Student: The target is the alpha galactosidase C-terminal beta sandwich domain-containing protein from Bryobacterales bacterium: MLIVAALLAALNSSASPCALAQWAMGRGEKPAVLDIAVMQVEERGAGPARLAWQDPDVEIWVRPLDDGETALMLVNRAKRPVSADVIWRELGLGEKRAILRVFDVLKRKNLGKVHGGFAHRLEAGSCALFRLEP

The starting nanobody, numbered sequentially along its chain, is: QVQLVESGGGLVQPGGSLRLSCAASGFTLSDADMYWVRQAPGKGPEWLSHMSKDGSRIKYTDSVKGRFTISRDNAKNTLYLQMNSLKPDDTAVYYCVAYFSSVDNTDYWGQGTQVTVSS

The two are predicted to dock like this:
Amino acid sequence: MLIVAALLAALNSSASPCALAQWAMGRGEKPAVLDIAVMQVEERGAGPARLAWQDPDVEIWVRPLDDGETALMLVNRAKRPVSADVIWRELGLGEKRAILRVFDVLKRKNLGKVHGGFAHRLEAGSCALFRLEP
Amino acid sequence: QVQLVESGGGLVQPGGSLRLSCAASGFTLSDADMYWVRQAPGKGPEWLSHMSKDGSRIKYTDSVKGRFTISRDNAKNTLYLQMNSLKPDDTAVYYCVAYFSSVDNTDYWGQGTQVTVSS
Repeated sequence: MLIVAALLAALNSSASPCALAQWAMGRGEKPAVLDIAVMQVEERGAGPARLAWQDPDVEIWVRPLDDGETALMLVNRAKRPVSADVIWRELGLGEKRAILRVFDVLKRKNLGKVHGGFAHRLEAGSCALFRLEP
Repeated sequence: QVQLVESGGGLVQPGGSLRLSCAASGFTLSDADMYWVRQAPGKGPEWLSHMSKDGSRIKYTDSVKGRFTISRDNAKNTLYLQMNSLKPDDTAVYYCVAYFSSVDNTDYWGQGTQVTVSS
């Protein structure tokens, strides 16, 4: 675990969040890095990604996955950090009180059950990738 | 707990064949997405093949398509990689990897098995 994990981490540290997220969403070329969690999202695609919401700074993309899951990509188009508001109902992901389990794919962090949506801070020009389970 | 043990590596001449095995314990293969990954000396890890949990989706990286075949035996809880037409560039440590989506979202790795393709 430790030695192999260190080698894997070194490879993965060379790819940008946006390159990884875009590829996982079926949008762009496969990056040179190896990240199993990102590959899992790309492989499980059940259809094309769609732009579900945007404002001048932020794009929110959704892609259906198998087993009723959804991949969610946040894109910060601004040259400054922004906070993106993710709201299930506005993205077509359920009723206003919907609960989804959220996994932050790029950070390997389980956010657990999330009611209605969440806010996420994005660095300038960066992306985030999430897997959503009903 | 979760364990993966690779075997079947060794020294083989170019053009030869090897079959790698990955014995899994602590979980059932159909509960995880399974991968083969290799790492050549002085290089980063390279994924080679993926088999989905239900076995319905199988993918290969371009450099091994047509030469390598992933398979599994659920009764033995063992994943396989059949490697044919081996080349010196296939020399590497080969790893079996299990990924558990929806459980703990964690990948588990075996210790690896050395494959050396040389005259």

Tutor: Every structure and binding outcome here is computed, and none is measured.

Student: The first trial makes Y35H in CDR1 and S101L in CDR3. Tyr35 rests on the target's Ile36 and Met39, while Ser101 only grazes the target. How is the favourability of binding affected?

Tutor: It is predicted to be about the same, so the starting design remains the template. His35 keeps the target's Ile36 and hydrogen-bonds to its Gln40, and Leu101 meets its Arg131. The nanobody's Asn105 loses hydrogen bonds, which may offset those gains.

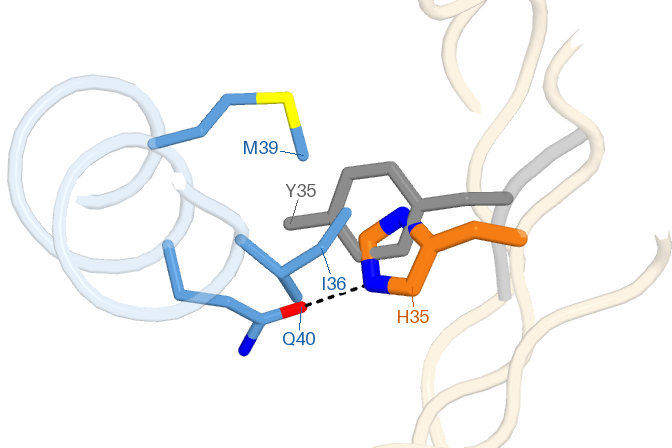
Y35H beside target Ile36, Met39 and Gln40, with the old side chain gray, the new one orange and target residues blue. The close-ups each come from a single predicted structure, whose polar contacts are dashed; only those that persist from model to model count as bonds in the text.

Student: Can D33G, S101D and N105T be regarded as beneficial? Asp33, in CDR1, hydrogen-bonds to the target's Gln40, Ser101 is peripheral, and Asn105, in CDR3, touches the target's Phe103, Asn110 and Arg131.

Tutor: No, they are predicted to be detrimental, and the pose shifts. Gly33 loses contact and Thr105 loses the hydrogen bonds. Asp101 pairs with the target's Arg101 but sits near its Glu133, so repulsion may contribute.

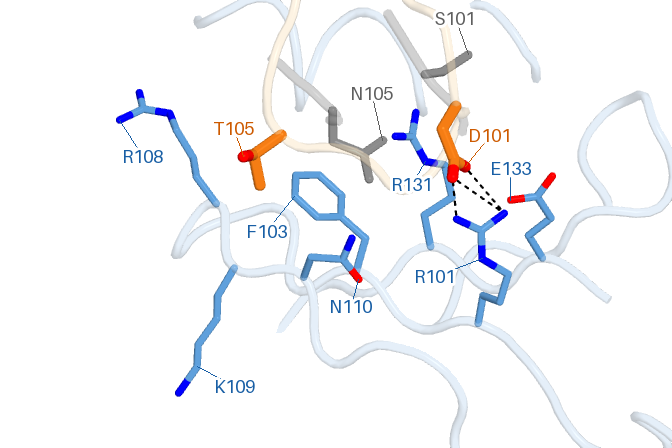
N105T and S101D among target Arg101, Phe103, Asn110, Arg131 and Glu133.

Student: Take Y35Q, S102R and D104T. Tyr35 lies on the target's helix. In CDR3, Ser102 hydrogen-bonds to the target's Glu133 and Asp104 brushes its Asn110. These would impair recognition: true?

Tutor: True, severely so in the prediction. No reliable pose emerges, so new contacts cannot be read. Losing the ring against the helix is one possible cause.

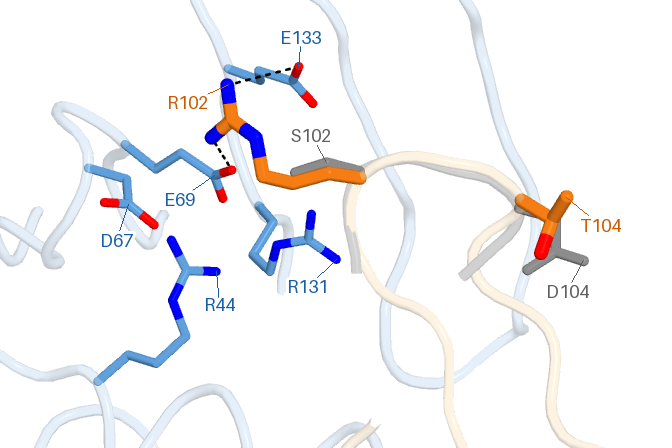
S102R and D104T with target Arg44, Arg131 and Glu133.

Student: What do Y35K, V97I and S101V do to the strength of the complex? Tyr35 covers the target's Ile36 and Met39, while Val97 and Ser101 in CDR3 make only glancing contact.

Tutor: They weaken it greatly in the model, leaving the pose uncertain. A lysine charge may suit that nonpolar patch poorly, though the other substitutions could share the blame.

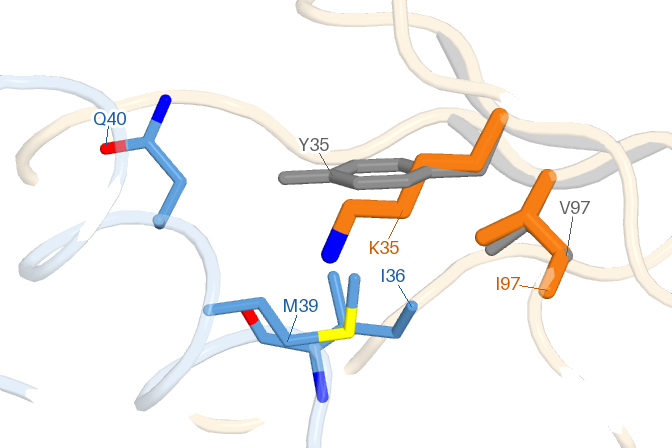
Y35K and V97I overlaid on the template's pose, with target Ile36, Met39 and Gln40.

Student: Say whether Y99L, N105Q and D107I, all in CDR3, raise binding. Tyr99 lies on the target's Ile36, Ala37 and Gln40, Asn105 on its Phe103, and Asp107 forms a salt bridge with its Arg108.

Tutor: They don't; predicted binding drops sharply, with no dependable pose. Removing both a broad ring and a charge pair plausibly costs too much.

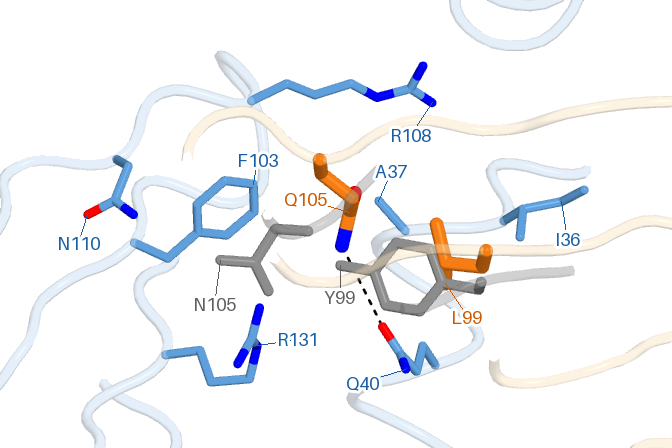
N105Q and Y99L with target Ile36, Ala37, Gln40 and Phe103.

Student: How does binding respond to R57K, N105E and D107S? Arg57, in CDR2, pairs with the target's Asp66, Asn105 touches its Phe103, and Asp107 pairs with its Arg108.

Tutor: It goes far down in the prediction, and the pose is unresolved. Lysine preserves the charge at 57, so I suspect the lost acid at 107 or the new one beside the target's Phe103.

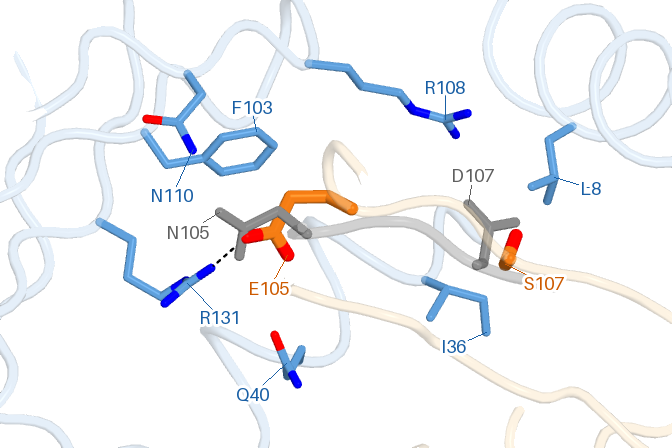
N105E and D107S with target Phe103, Arg108, Asn110 and Arg131.

Student: Are Y99F and S102M beneficial? Tyr99 sits on the target's helix, and Ser102 hydrogen-bonds to its Glu133.

Tutor: No, they are modelled as detrimental, with a shifted pose. Phe99 keeps the same helix contacts, whereas Met102 merely leans on the target's Glu133. Giving that acid a nonpolar neighbour may be the cost.

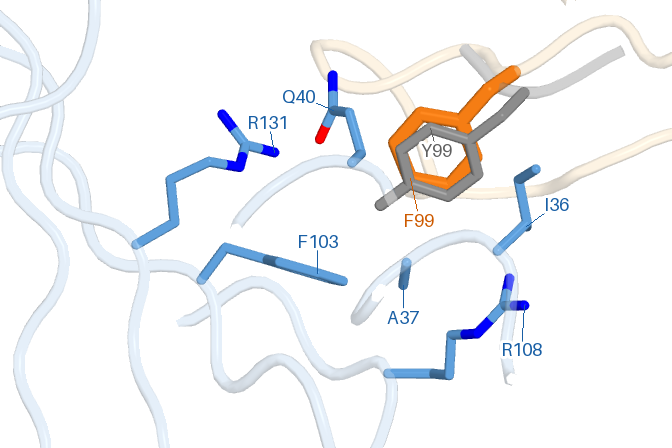
Y99F with target Ile36, Ala37 and Gln40.

Student: D33E, Y35Q and Y99D replace residues that together touch the target's Ile36, Ala37, Met39 and Gln40. Is it true that recognition would suffer?

Tutor: True, it is predicted to suffer badly, and no trustworthy pose remains. Two rings give way to polar groups, probably leaving the helix's nonpolar face poorly covered.

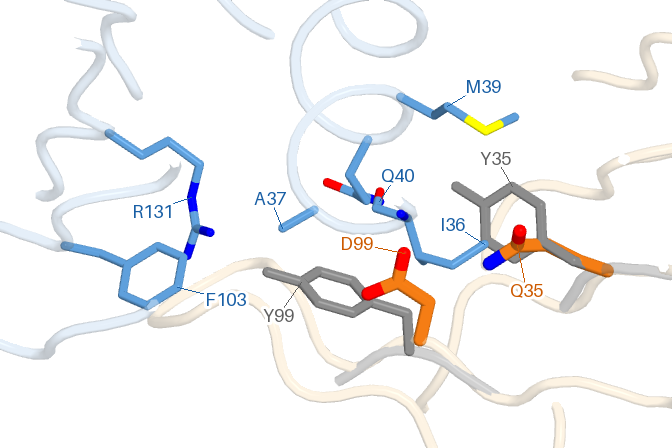
Y99D and Y35Q overlaid on the template's pose, with target Ile36, Ala37, Met39 and Gln40.

Student: What do Y35H and R57K do to the complex? Tyr35 contacts the target's Ile36 and Met39, and Arg57 its Asp66.

Tutor: They strengthen it in the prediction, and both enter the template. His35 packs against the target's Ile36 and hydrogen-bonds to its Gln40, while Lys57 pairs with both its Asp66 and Asp67. Each substitution has appeared before without a gain, alongside different partners, so neither earns sole credit.

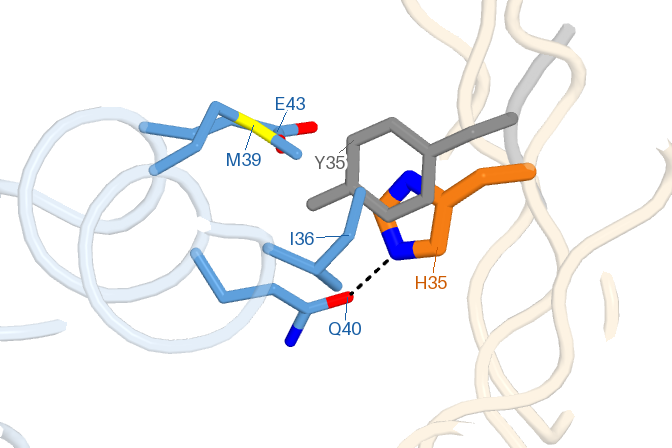
Y35H with target Ile36, Met39, Gln40 and Glu43.

Student: Do V97M, Y99Q and D107S raise binding? Val97 skims the target's Ile36, Tyr99 covers the helix there, and Asp107 pairs with the target's Arg108.

Tutor: They don't; computed binding is far lower, without a credible pose. Again the ring at 99 and the acid at 107 go together, so their effects cannot be separated.

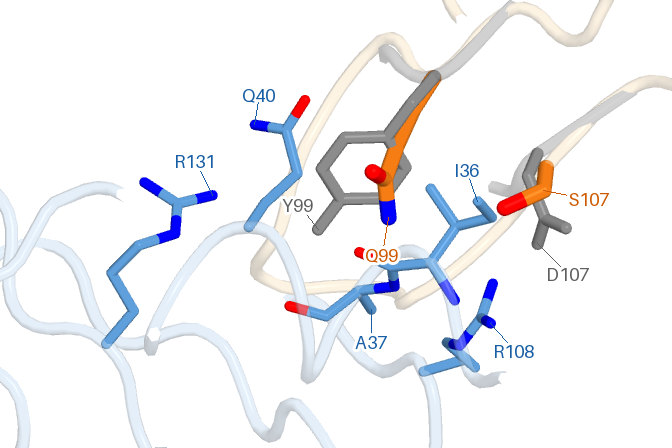
Y99Q and D107S overlaid on the template's pose, with target Ile36, Gln40 and Arg108.

Student: How is binding affected by F100P and N105D in CDR3? Phe100 has no lasting contact, while Asn105 touches the target's Phe103, Arg108 and Arg131.

Tutor: It is predicted to fall steeply. Asp105 keeps the target's Phe103 and hydrogen-bonds to its Asn110, but loses both arginines. The loop also loses backbone hydrogen bonds, suggesting that proline distorts it or that charge at 105 fits poorly.

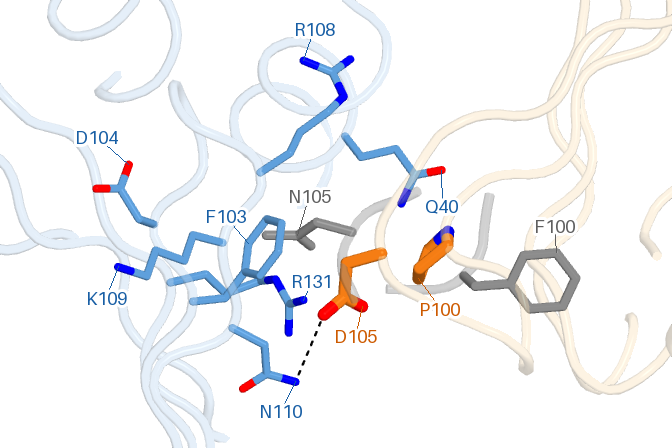
N105D and F100P with target Gln40, Phe103, Arg108 and Asn110.

Student: Would Y99F, S101L and N105L be beneficial? Tyr99 lies on the target's helix, Ser101's backbone hydrogen-bonds to its Arg131, and Asn105 meets its Phe103, Arg108 and Arg131.

Tutor: Yes, the prediction improves, and all three join the template. Phe99 keeps the helix contacts, and both leucines pack against the target's Phe103. Leu105 also lies along the target's Arg108 and Lys109, bonding backbone to backbone with the former, and the nanobody's Asp104 pairs with that lysine. Better burial of the exposed phenylalanine is a likely reason.

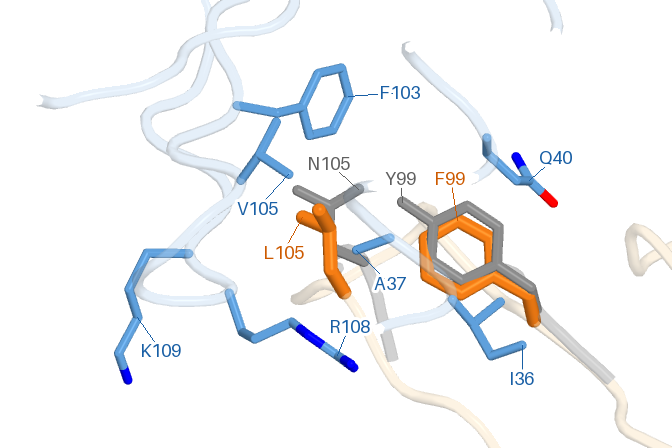
N105L and Y99F with target Ile36, Phe103, Arg108 and Lys109.

Student: Consider D33T, F99R and D104N. Asp33 hydrogen-bonds to the target's Gln40, Phe99 covers its Ile36 and Ala37, and Asp104 pairs with its Lys109. They would impair recognition: true?

Tutor: True, and heavily, in the model, which finds no convincing pose. Two acids disappear and a positive charge replaces a packing ring, any of which could matter.

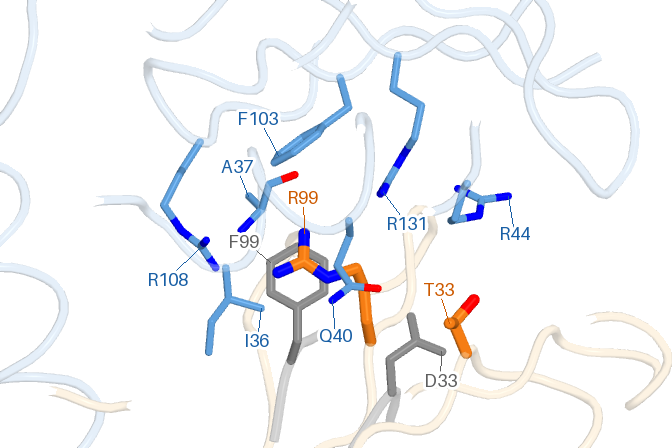
F99R and D33T with target Ile36, Ala37, Gln40 and Arg44.

Student: What do F99L and D107S do to the complex? Phe99 rests on the target's helix, and Asp107 pairs with its Arg108.

Tutor: They are predicted to weaken it greatly, leaving the pose in doubt. Leucine is still nonpolar, so either a flat ring matters at 99, or the salt bridge does, or both.

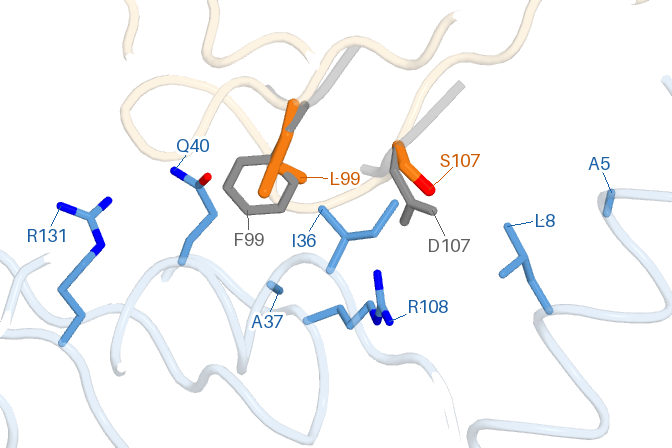
F99L and D107S with target Ile36, Ala37, Gln40 and Arg108.

Student: Say whether H50F, S52N and S102K raise binding. In CDR2, His50 hydrogen-bonds to the target's Glu43 and Ser52 has no stable contact. Ser102 now just brushes the target's Asn110.

Tutor: They do in the prediction, and all three pass into the template. Lys102 forms a salt bridge with the target's Glu133, packs on its Phe103 and makes a backbone hydrogen bond to its Asn110, despite the target's like-charged Arg101 nearby. Phe50 and Asn52 hardly reach the target, so lysine is the likeliest contributor, though it is not tested alone.

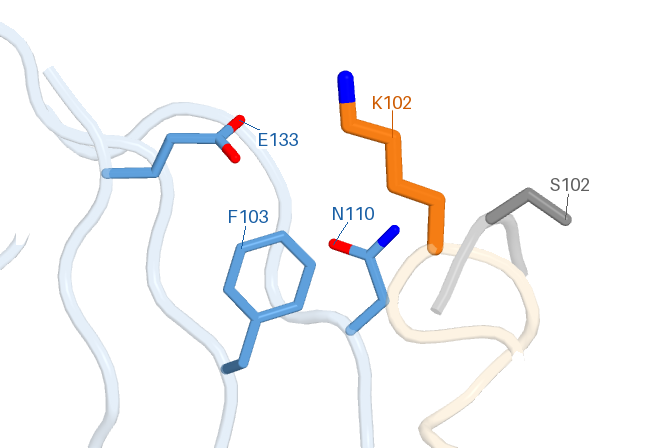
S102K with target Phe103, Asn110 and Glu133.

Student: How do D33S, F50E and L101R affect binding? Asp33 hydrogen-bonds to the target's Gln40, Phe50 grazes it, and Leu101 lies on the target's Phe103 and Arg131.

Tutor: Predicted binding goes far down. Ser33 and His35 lose their hold on the target's Gln40. Glu50 bonds to it instead, but sits near the target's Glu43. Arg101 pairs with the target's Glu69 while crowding its Arg44 and Arg131. Repulsion and lost packing probably outweigh the new bonds.

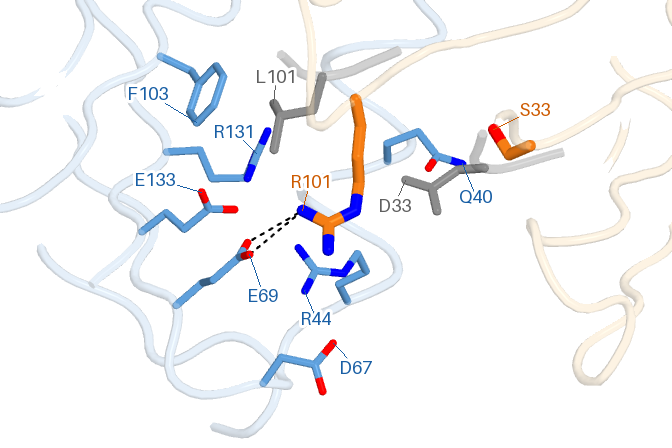
L101R and D33S with target Gln40, Arg44, Glu69, Phe103 and Arg131.

Student: Can K59R, L105I and T106V be regarded as beneficial? Lys59, in CDR2, hydrogen-bonds to the backbone of the target's Glu43. Leu105 nestles among the target's Ala37, Phe103, Val105, Arg108 and Lys109, and Thr106 skims that arginine.

Tutor: No, they are predicted to be strongly detrimental. Arg59 switches to the target's Asp66, and Val106 stays peripheral. Ile105 retains only the target's Phe103 and Arg108, suggesting that branching close to the backbone fills this pocket less well.

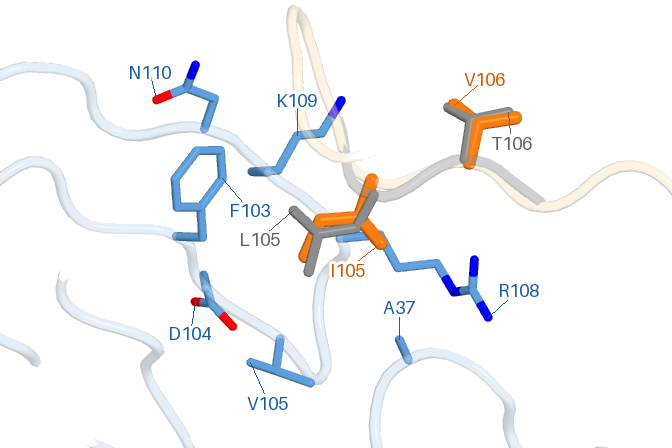
L105I and T106V with target Ala37, Phe103, Val105, Arg108 and Lys109.

Student: Which design is best overall, and what does this target want?

Tutor: The template carrying Y35H, H50F, S52N, R57K, Y99F, S101L, S102K and N105L has a confidently modelled interface and is predicted to bind far better than the start: QVQLVESGGGLVQPGGSLRLSCAASGFTLSDADMHWVRQAPGKGPEWLSFMNKDGSKIKYTDSVKGRFTISRDNAKNTLYLQMNSLKPDDTAVYYCVAFFLKVDLTDYWGQGTQVTVSS

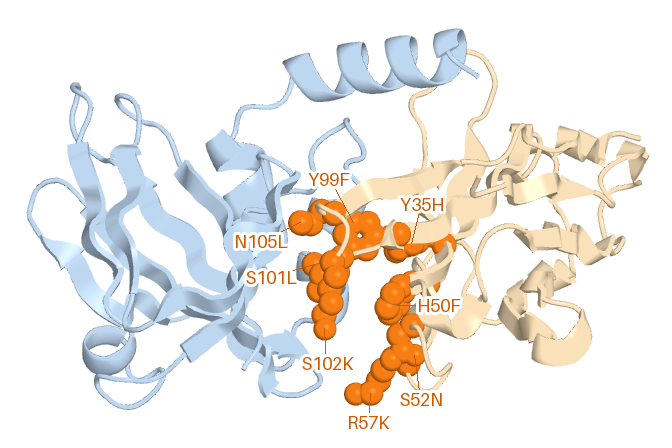
The final complex, target pale blue and nanobody pale orange, with side chains that differ from the start as orange spheres.

Tutor: Substitutions always come in groups, so single-position preferences are inferences. Against the target's helix, the predictions favor an aromatic ring at nanobody position 99 over Ile36 and Ala37, with Asp33 and His35 hydrogen-bonding to Gln40. Framework residues Val37, Pro45 and Trp47 cover the target's Leu34.

On the target's strands, they favor leucines at nanobody positions 101 and 105 around Phe103. Charges at the edges should be complementary: the nanobody's Lys57 faces the target's Asp67, Lys102 faces Glu133, and Asp107 faces Arg108.

They disfavor designs that lose the ring at 35 or 99, the aspartate at 33 or 107, or leucine's fit at 105. Be wary too of proline within CDR3, an acid beside the target's Glu43, and extra positive charge between its Arg44 and Arg131.